# Interface substitutions in a minibinder designed against THAP4

The starting design was a 73-residue, three-helix minibinder that sat against the peroxynitrite isomerase THAP4 with its first and third helices. All structures and binding outcomes described here were computed rather than measured.

Target sequence: MEPPKLNPVVEPLSWMLGTWLSDPPGVGTFPTLQPFQYLEEVHISHVGQPMLNFSFNSFHPETHKPMHRECGFIRLKPDTNKVAFVSAQNTGIVEVEEGEVNGQELCVSSHSVSRISFAKEPHVEQITRKFRLNSEGKLEQTVSMATTTQPMTQHLHITYKKVTP

Starting design: GLLEELQAVVKKYLNRIIDGKDPNETAEQIIAEFTAEYKAILRKYGVDPDSPEVQEEIEKLRNFMTFLWLRTN

Predicted complex (target, then binder):
Amino acid sequence: MEPPKLNPVVEPLSWMLGTWLSDPPGVGTFPTLQPFQYLEEVHISHVGQPMLNFSFNSFHPETHKPMHRECGFIRLKPDTNKVAFVSAQNTGIVEVEEGEVNGQELCVSSHSVSRISFAKEPHVEQITRKFRLNSEGKLEQTVSMATTTQPMTQHLHITYKKVTP
Amino acid sequence: GLLEELQAVVKKYLNRIIDGKDPNETAEQIIAEFTAEYKAILRKYGVDPDSPEVQEEIEKLRNFMTFLWLRTN
């Protein structure tokens, strides 16, 4: 079966399409301690509707136990560069981020954050993300969060290589 | 040795966060317990846990564990 043609509305986001595997980032190290890593697969696809589908799935690098999971949709307002990022997370968060795509860079920040009534503390209150396709053809994601106990901090920078078509 | 014990403690607490076996645990509790055990290992090997360089590394580890908690719990 041939894949559906990409809806023209989301062509400005076409650079995100694919299956991506994290190029594990180094986290801060104590001089004698090795960096911590985790694996993340990012799947960004479409079915011809005016939106992209995504799933992010992270795993422990040795045991492959599931860690973070989220999925949802990326929408673009027709004839504009305005983007909405709609996500449901394994933690019980459902959130909408909005922002803009410019070239091969997408920046979004919280429009609304909701959660299940029994979500554990601390609660995430704001999320900001930046996605960028770099000159090596790798996808980059930066994530910042504010919680009920911490200001907007905890910057994560993840780089992904595109895996086979 | 020191490195081996530090890595083991980090693995232990990362797995504890990922497994989520005790529904009554809080992020604050886990992070505090990790920090205490990590510092105890440092003292055992004669490393000052209160030096600026060590405190900076402990803070990076605590921040990563908080991030992991927020992404898994």

Binder helix 1 lay along target T32, L33, F36 and M67 and formed salt bridges with target E62 and K65. Helix 3 ran from the target loop at F30 to strands carrying H68, M145 and L156, ending beside target K120. Each variant was built on the running best, initially this design, and its substitutions were carried forward only where stated.

## Helix 3 and the target strands

Variant 1 combined V10->P and F67->I. Binder V10 had grazed target L33, while F67 had rested on target Y38, M145 and L156. The complex was predicted to stay about as stable as before. P10 met target L33 and I67 moved to target Q154, H155 and L156, perhaps exchanging contacts of similar value.

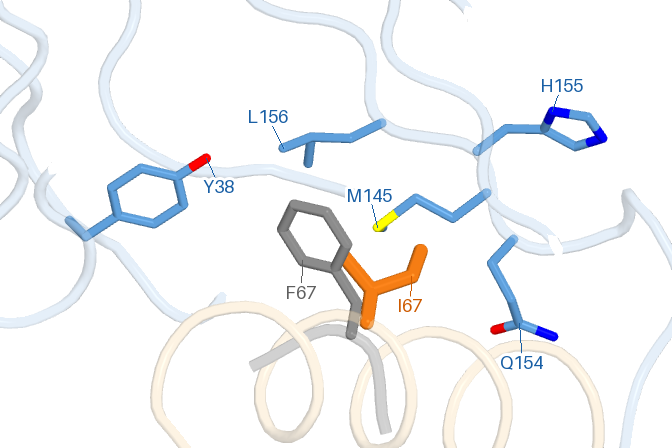
F67->I, with the old side chain gray, the new one orange, and target Y38, M145, H155 and L156 blue. Only one of the repeated predictions is pictured each time, with dashes for its possible hydrogen bonds; the description keeps to bonds found in a majority of the models.

Variant 2 carried L3->M, F67->M, L70->H and R71->T. Besides the F67 contacts, L3 had touched target T32 and L33, L70 had covered target V124, M145 and T147, and R71 had engaged target E40, H68 and M145. With these substitutions, the binder's predicted hold loosened. No reliable pose emerged, so the cause was unclear, although polar replacements may have suited this greasy patch poorly.

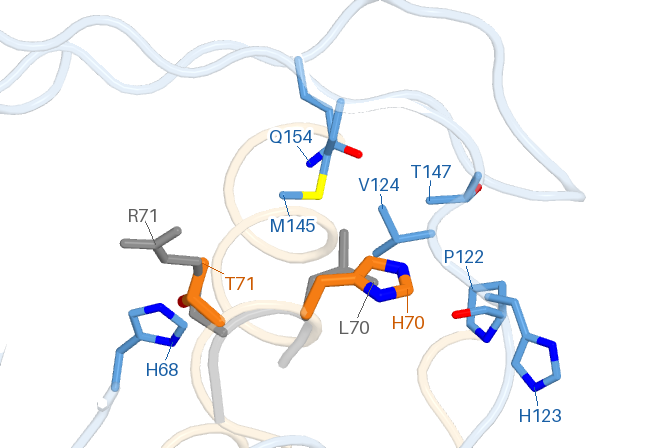
L70->H and R71->T near target H68, V124, M145 and T147.

Variant 3 paired E57->Q with F67->T, replacing a glutamate against target F30 and the ring against target Y38, M145 and L156. Set against the running best, it was a stronger predicted binder and was carried forward. Q57 only skimmed target L33, whereas T67 hydrogen-bonded to the backbone and side chain of target H155. Its hydroxyl plausibly supplied polar pairing that phenylalanine could not, though neither substitution was tested alone.

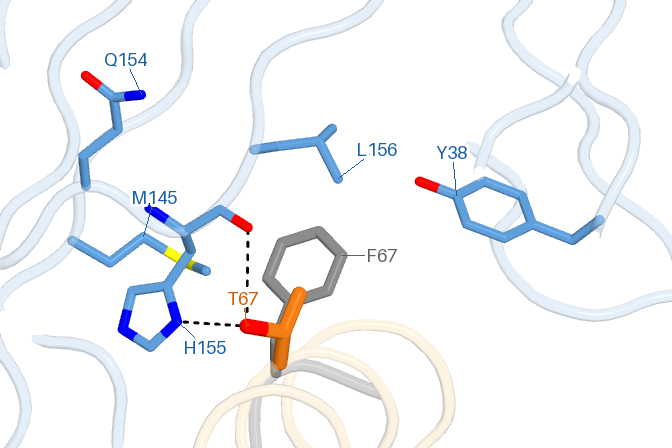
F67->T beside target Y38, M145, H155 and L156.

Variant 4 introduced D19->E and L70->F. D19 had formed a salt bridge with target K65, and L70 had lain against target M145, T147 and H155. Predicted binding was weaker than for the running best. The binder could not be placed with confidence; the larger ring may have crowded its site, but the longer acid could also have contributed.

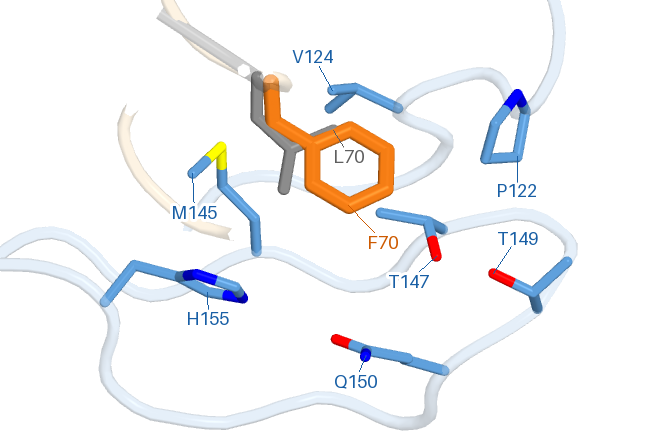
L70->F among target V124, M145, T147 and H155.

Variant 5 combined L14->Y, L61->R and R71->W. The leucines had touched target F36 and F30, respectively, and R71 had paired with target E40 while lying against H68 and L156. Owing to these substitutions, the modelled complex weakened. Y14 reached target Q37 and H60, R61 bonded to target Q34, and W71 added target V143 and M145 but lacked the salt bridge. The pose shifted and T67 lost its hydrogen bonds to target H155, suggesting that the added bulk displaced helix 3.

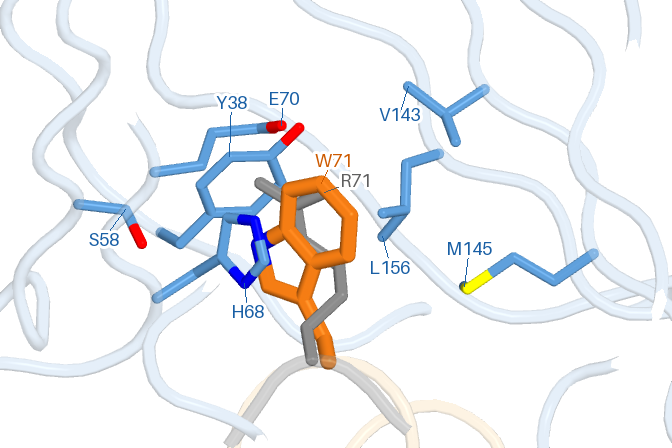
R71->W beside target H68, V143, M145 and L156.

## The rim near target T32 and P122

Variant 6 carried L3->N and L6->V, at leucines that had contacted target T32 and L33, respectively. The binder's predicted hold was essentially unchanged. N3 only brushed target T32 and V6 had no consistent partner, implying that this end of helix 1 contributed little.

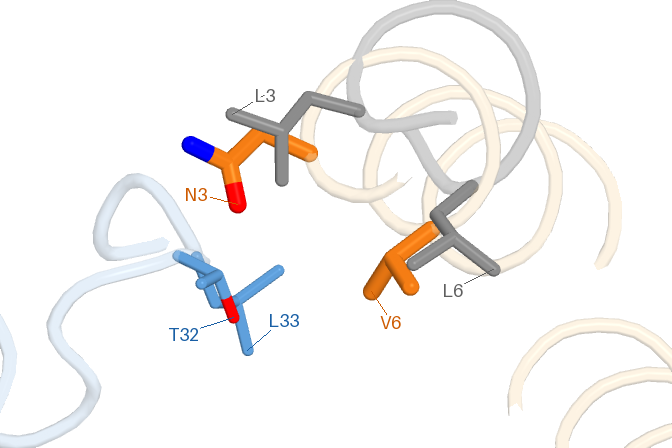
L3->N and L6->V near target T32 and L33.

Variant 7 paired Q57->Y with T72->K. Q57 had scarcely reached target L33, and T72 had rested on target M67. It was computed to be roughly equivalent to the running best. Y57 hydrogen-bonded to target T32 and L33, while K72 kept target M67 and added a backbone bond to target N90. Reduced contact between T67 and target H155 may have offset these gains.

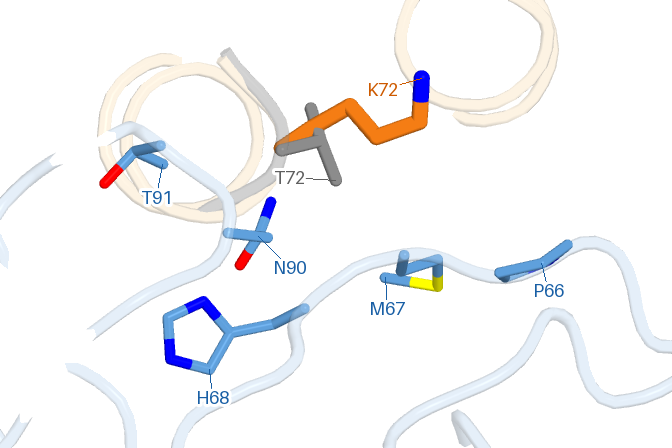
T72->K beside target M67, H68 and N90.

Variant 8 made the single substitution A27->L in helix 2, where alanine had only just reached target P122. Against the running best, predicted binding was stronger, and L27 was retained. The leucine settled onto target P122, probably filling a gap beside the nonpolar proline ring. Because nothing else was substituted, the gain could be assigned to this position.

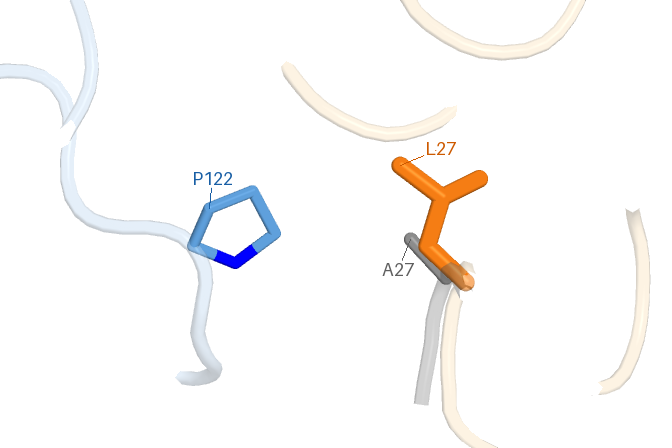
A27->L beside target P122.

Variant 9 combined D19->N, at the salt bridge to target K65, with Q57->L, at a marginal contact with target T32. Owing to this pair, the predicted complex weakened. L57 lay against target F30 and P31, but N19 hardly reached target K65, and binder Q7 lost its hydrogen bond to target P31. The new nonpolar contact apparently did not repay the polar losses.

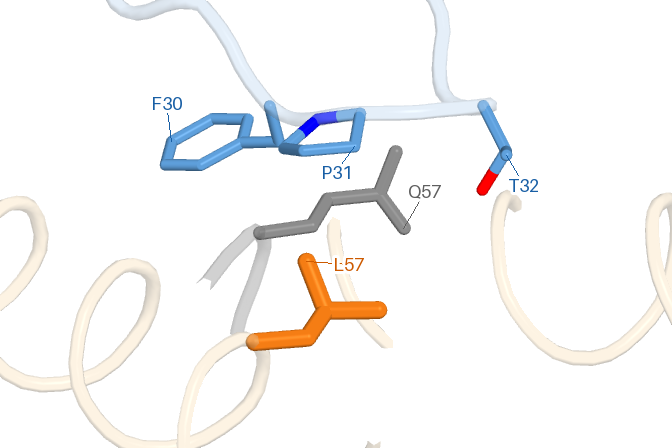
Q57->L near target F30, P31 and T32.

## The surface around target F36, M67 and H68

Variant 10 carried L3->Q, I18->Q and R71->Y. L3 had touched target P31, I18 had covered target M67, and the R71 side chain had bonded to target Y38 and E40. With these substitutions, the predicted hold loosened sharply. Neither glutamine made firm contact, and Y71 lay against target H68, M145 and L156 without the arginine's side-chain bonds. Since position 3 had tolerated a polar residue, positions 18 and 71 were the likelier causes.

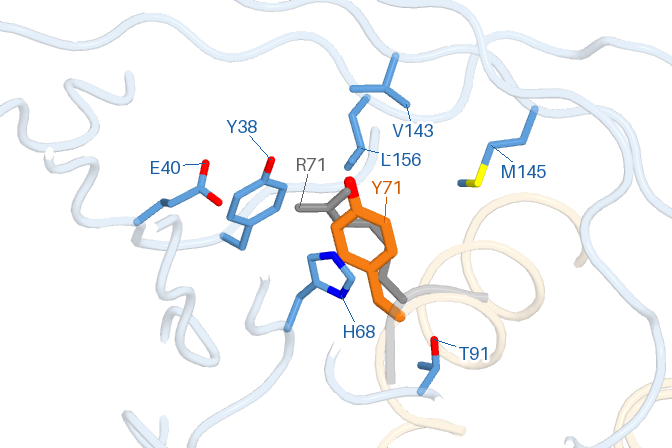
R71->Y among target Y38, E40, H68, M145 and L156.

Variant 11 introduced I18->T, D19->R, L70->N and N73->E. The original residues had contacted target M67, K65, the M145 patch and K120, respectively. Set against the running best, this was a far weaker predicted binder. Its pose was unreliable, so any explanation rested on chemistry: nonpolar surface was removed, and R19 may have repelled target K65.

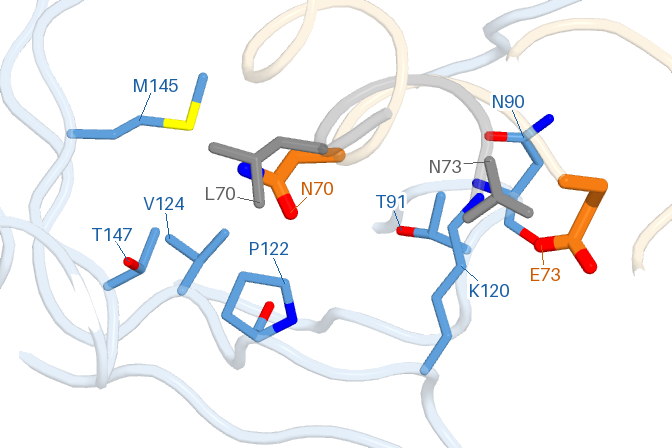
L70->N and N73->E near target K120, V124, M145 and T147.

Variant 12 combined L14->D, L61->E, F64->W and N73->S. Binder L14, L61 and F64 had together covered target L33 and F36, while N73 had bonded to target K120. Predicted binding fell far below that of the running best. No dependable placement was found, possibly because acids against nonpolar residues would lose their hydration without gaining a charged partner.

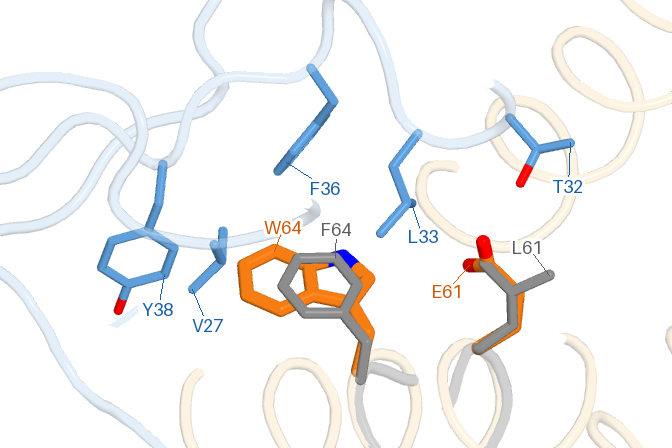
F64->W and L61->E, laid onto the earlier design's pose, near target L33, F36 and Y38.

Variant 13 carried Q57->E, N63->H and R71->L. Q57 had grazed target T32, N63 had sat loosely near target Q154 and H155, and R71 had bonded to target Y38 and E40. Owing to these substitutions, the modelled complex strengthened, and all were kept. E57 hydrogen-bonded to target T32, and H63 bonded to the target Q154 backbone while resting on H155. L71 lay against target Y38, H68 and L156 and preserved backbone bonds to target H68 and N90. The salt bridge thus appeared dispensable here, perhaps because leucine fitted the surrounding side chains without burying a charge.

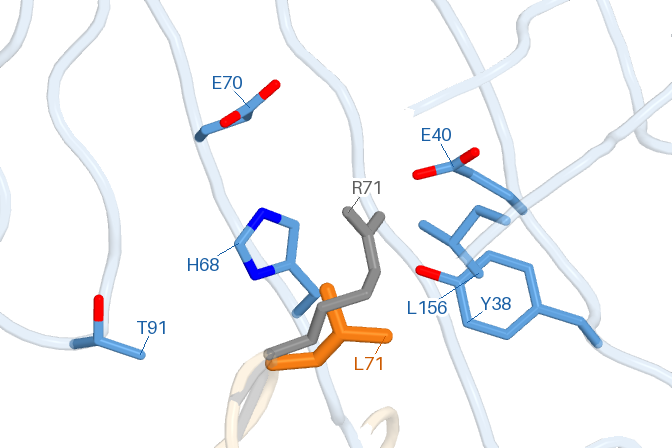
R71->L among target Y38, E40, H68 and L156.

Variant 14 introduced L6->M, L14->Q and D19->E, at residues that had contacted target T32, F36 and K65, respectively. With these changes, the binder's predicted hold loosened. M6 touched target L33 and E19 preserved the salt bridge, but Q14 only skimmed target F36 and H60. Loss of nonpolar cover on target F36 seemed the simplest explanation.

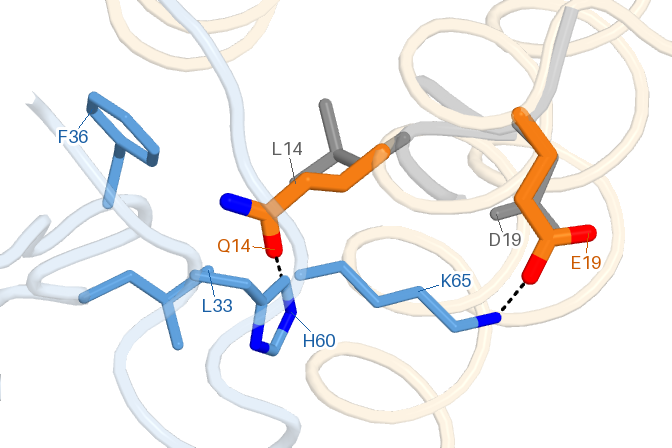
L14->Q and D19->E near target F36, H60 and K65.

## The target K120 loop and neighbouring strands

Variant 15 combined P23->F, L27->I and L70->F. P23 had brushed target K120, L27 had rested on target P122, and L70 had covered target M145 and T147. It was predicted to be a much weaker binder than the running best. Its contacts could not be assigned, but this repeated loss of a defined pose with F70 suggested limited room for a ring there.

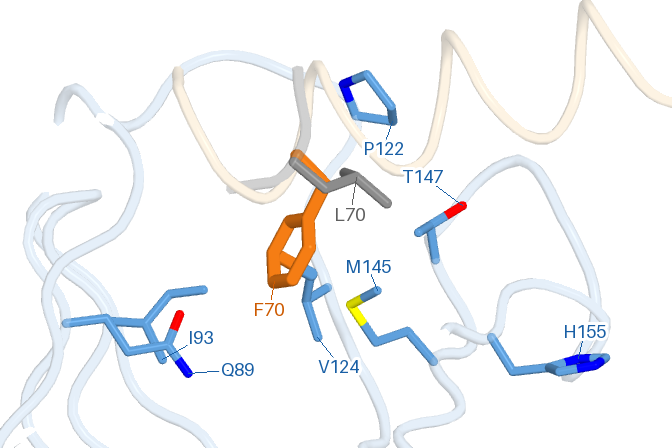
L70->F near target P122, V124, M145 and T147.

Variant 16 carried Q29->D, H63->N, T67->W and L71->R. Q29 had lacked a consistent partner, H63 and T67 had bonded to target Q154 and H155, and L71 had touched target Y38, H68 and L156. Compared with the running best, computed binding was weaker. D29 and N63 made no lasting contact, R71 regained target E40, and W67 spread onto target G28, F36 and Y38 while bonding to the target H155 backbone. Helix 1 lost contacts with target E62 and M67, so the large ring may have unseated the binder.

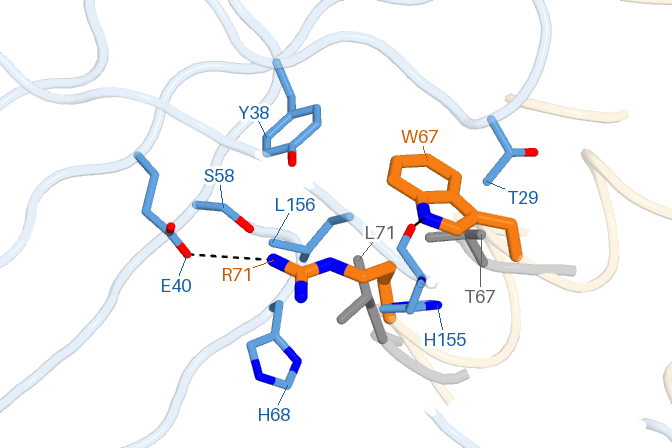
L71->R and T67->W among target Y38, E40, H68 and H155.

Variant 17 introduced V9->A, L14->I, A32->K and N73->H. Binder V9 and A32 had made no regular target contact, L14 had touched target F36, and N73 had hydrogen-bonded to target K120. Owing to this set, the predicted complex strengthened, and the variant became the running best. I14 stayed on target F36, H73 lay against target K120 without the hydrogen bond, and the binder P23 backbone gained a bond to that lysine. These modest differences did not clearly explain the gain.

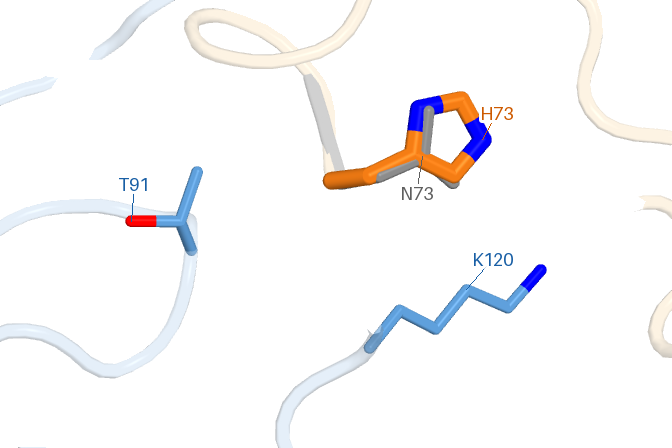
N73->H beside target T91 and K120.

## Helix 3 from target K120 to F30

Variant 18 combined K60->Q, W69->F and T72->V. Binder K60 had lacked a stable contact, W69 had touched target K120 and bonded to the target E121 backbone, and T72 had rested on target M67. With these substitutions, the modelled hold loosened. Q60 reached target P31, V72 kept target M67, and F69 touched target K120 and P122. Phenylalanine lacks the indole NH, so the missing hydrogen bond may have mattered, as may lost helix 1 bonds to target H60 and E62.

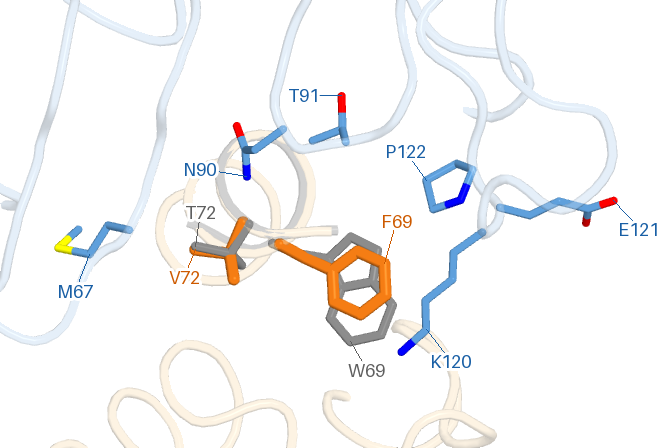
W69->F and T72->V near target M67, K120, E121 and P122.

Variant 19 carried V10->A, K60->Q and L61->A. V10 had grazed target T32 and L33, K60 had no regular partner, and L61 had spanned target F30 and L33. Set against the running best, it was a weaker predicted binder. Both alanines touched target F30 and Q60 met target P31, but F64 left target L33 and T67 lost its bond to the target H155 backbone. The smaller side chains probably allowed a less favorable fit.

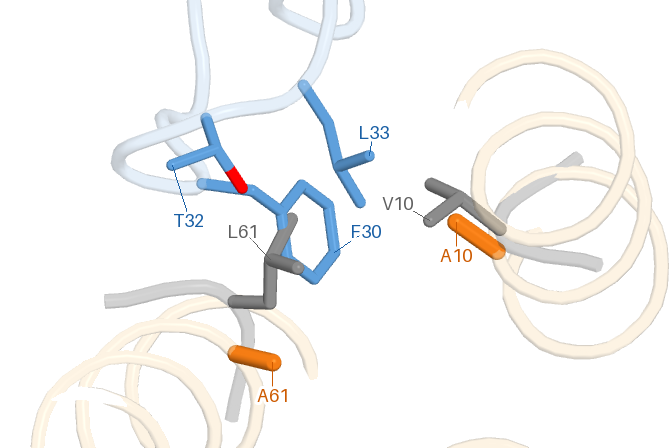
L61->A and V10->A near target F30, T32 and L33.

## The whole interface

Variant 17 was the best design overall, with a confidently modelled interface and far stronger predicted binding than the start. It carried V9->A, L14->I, A27->L, A32->K, N63->H, F67->T, R71->L and N73->H; position 57 had returned to glutamate.

Final design: GLLEELQAAVKKYINRIIDGKDPNETLEQIIKEFTAEYKAILRKYGVDPDSPEVQEEIEKLRHFMTTLWLLTH

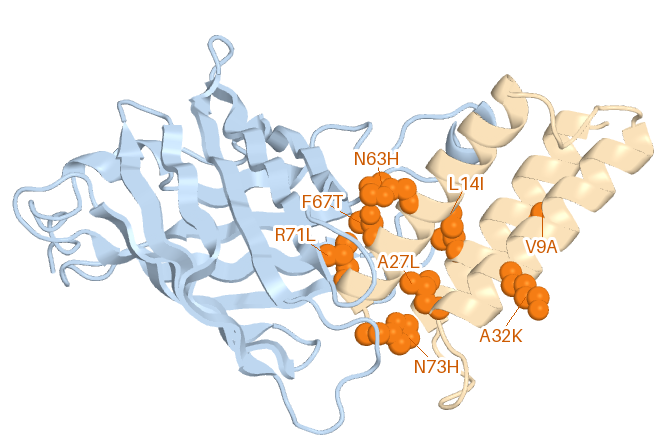
The final complex, with the target pale blue, the binder pale orange, and side chains differing from the start as orange spheres.

The predictions favored medium-sized aliphatic residues on the target's nonpolar surfaces: binder I14 and I18 on target F36 and M67, L27 on target P122, L61 on target F30 and L33, L70 on target M145 and T147, and L71 on target Y38, H68 and L156. Binder F64 added aromatic cover over target L33 and F36. Along the target strand at Q154 and H155, they favored hydrogen-bonding side chains, binder H63 and T67. The preferred design also kept W69 and H73 against target K120, with salt bridges from K11 and D19 to target E62 and K65.

The predictions disfavored polar replacements at binder positions 14 and 18, charged or very small residues at 61, aromatic rings at 70 and 71, and replacement of D19. Only A27->L was tested alone, so the other preferences remained inferences from combined substitutions.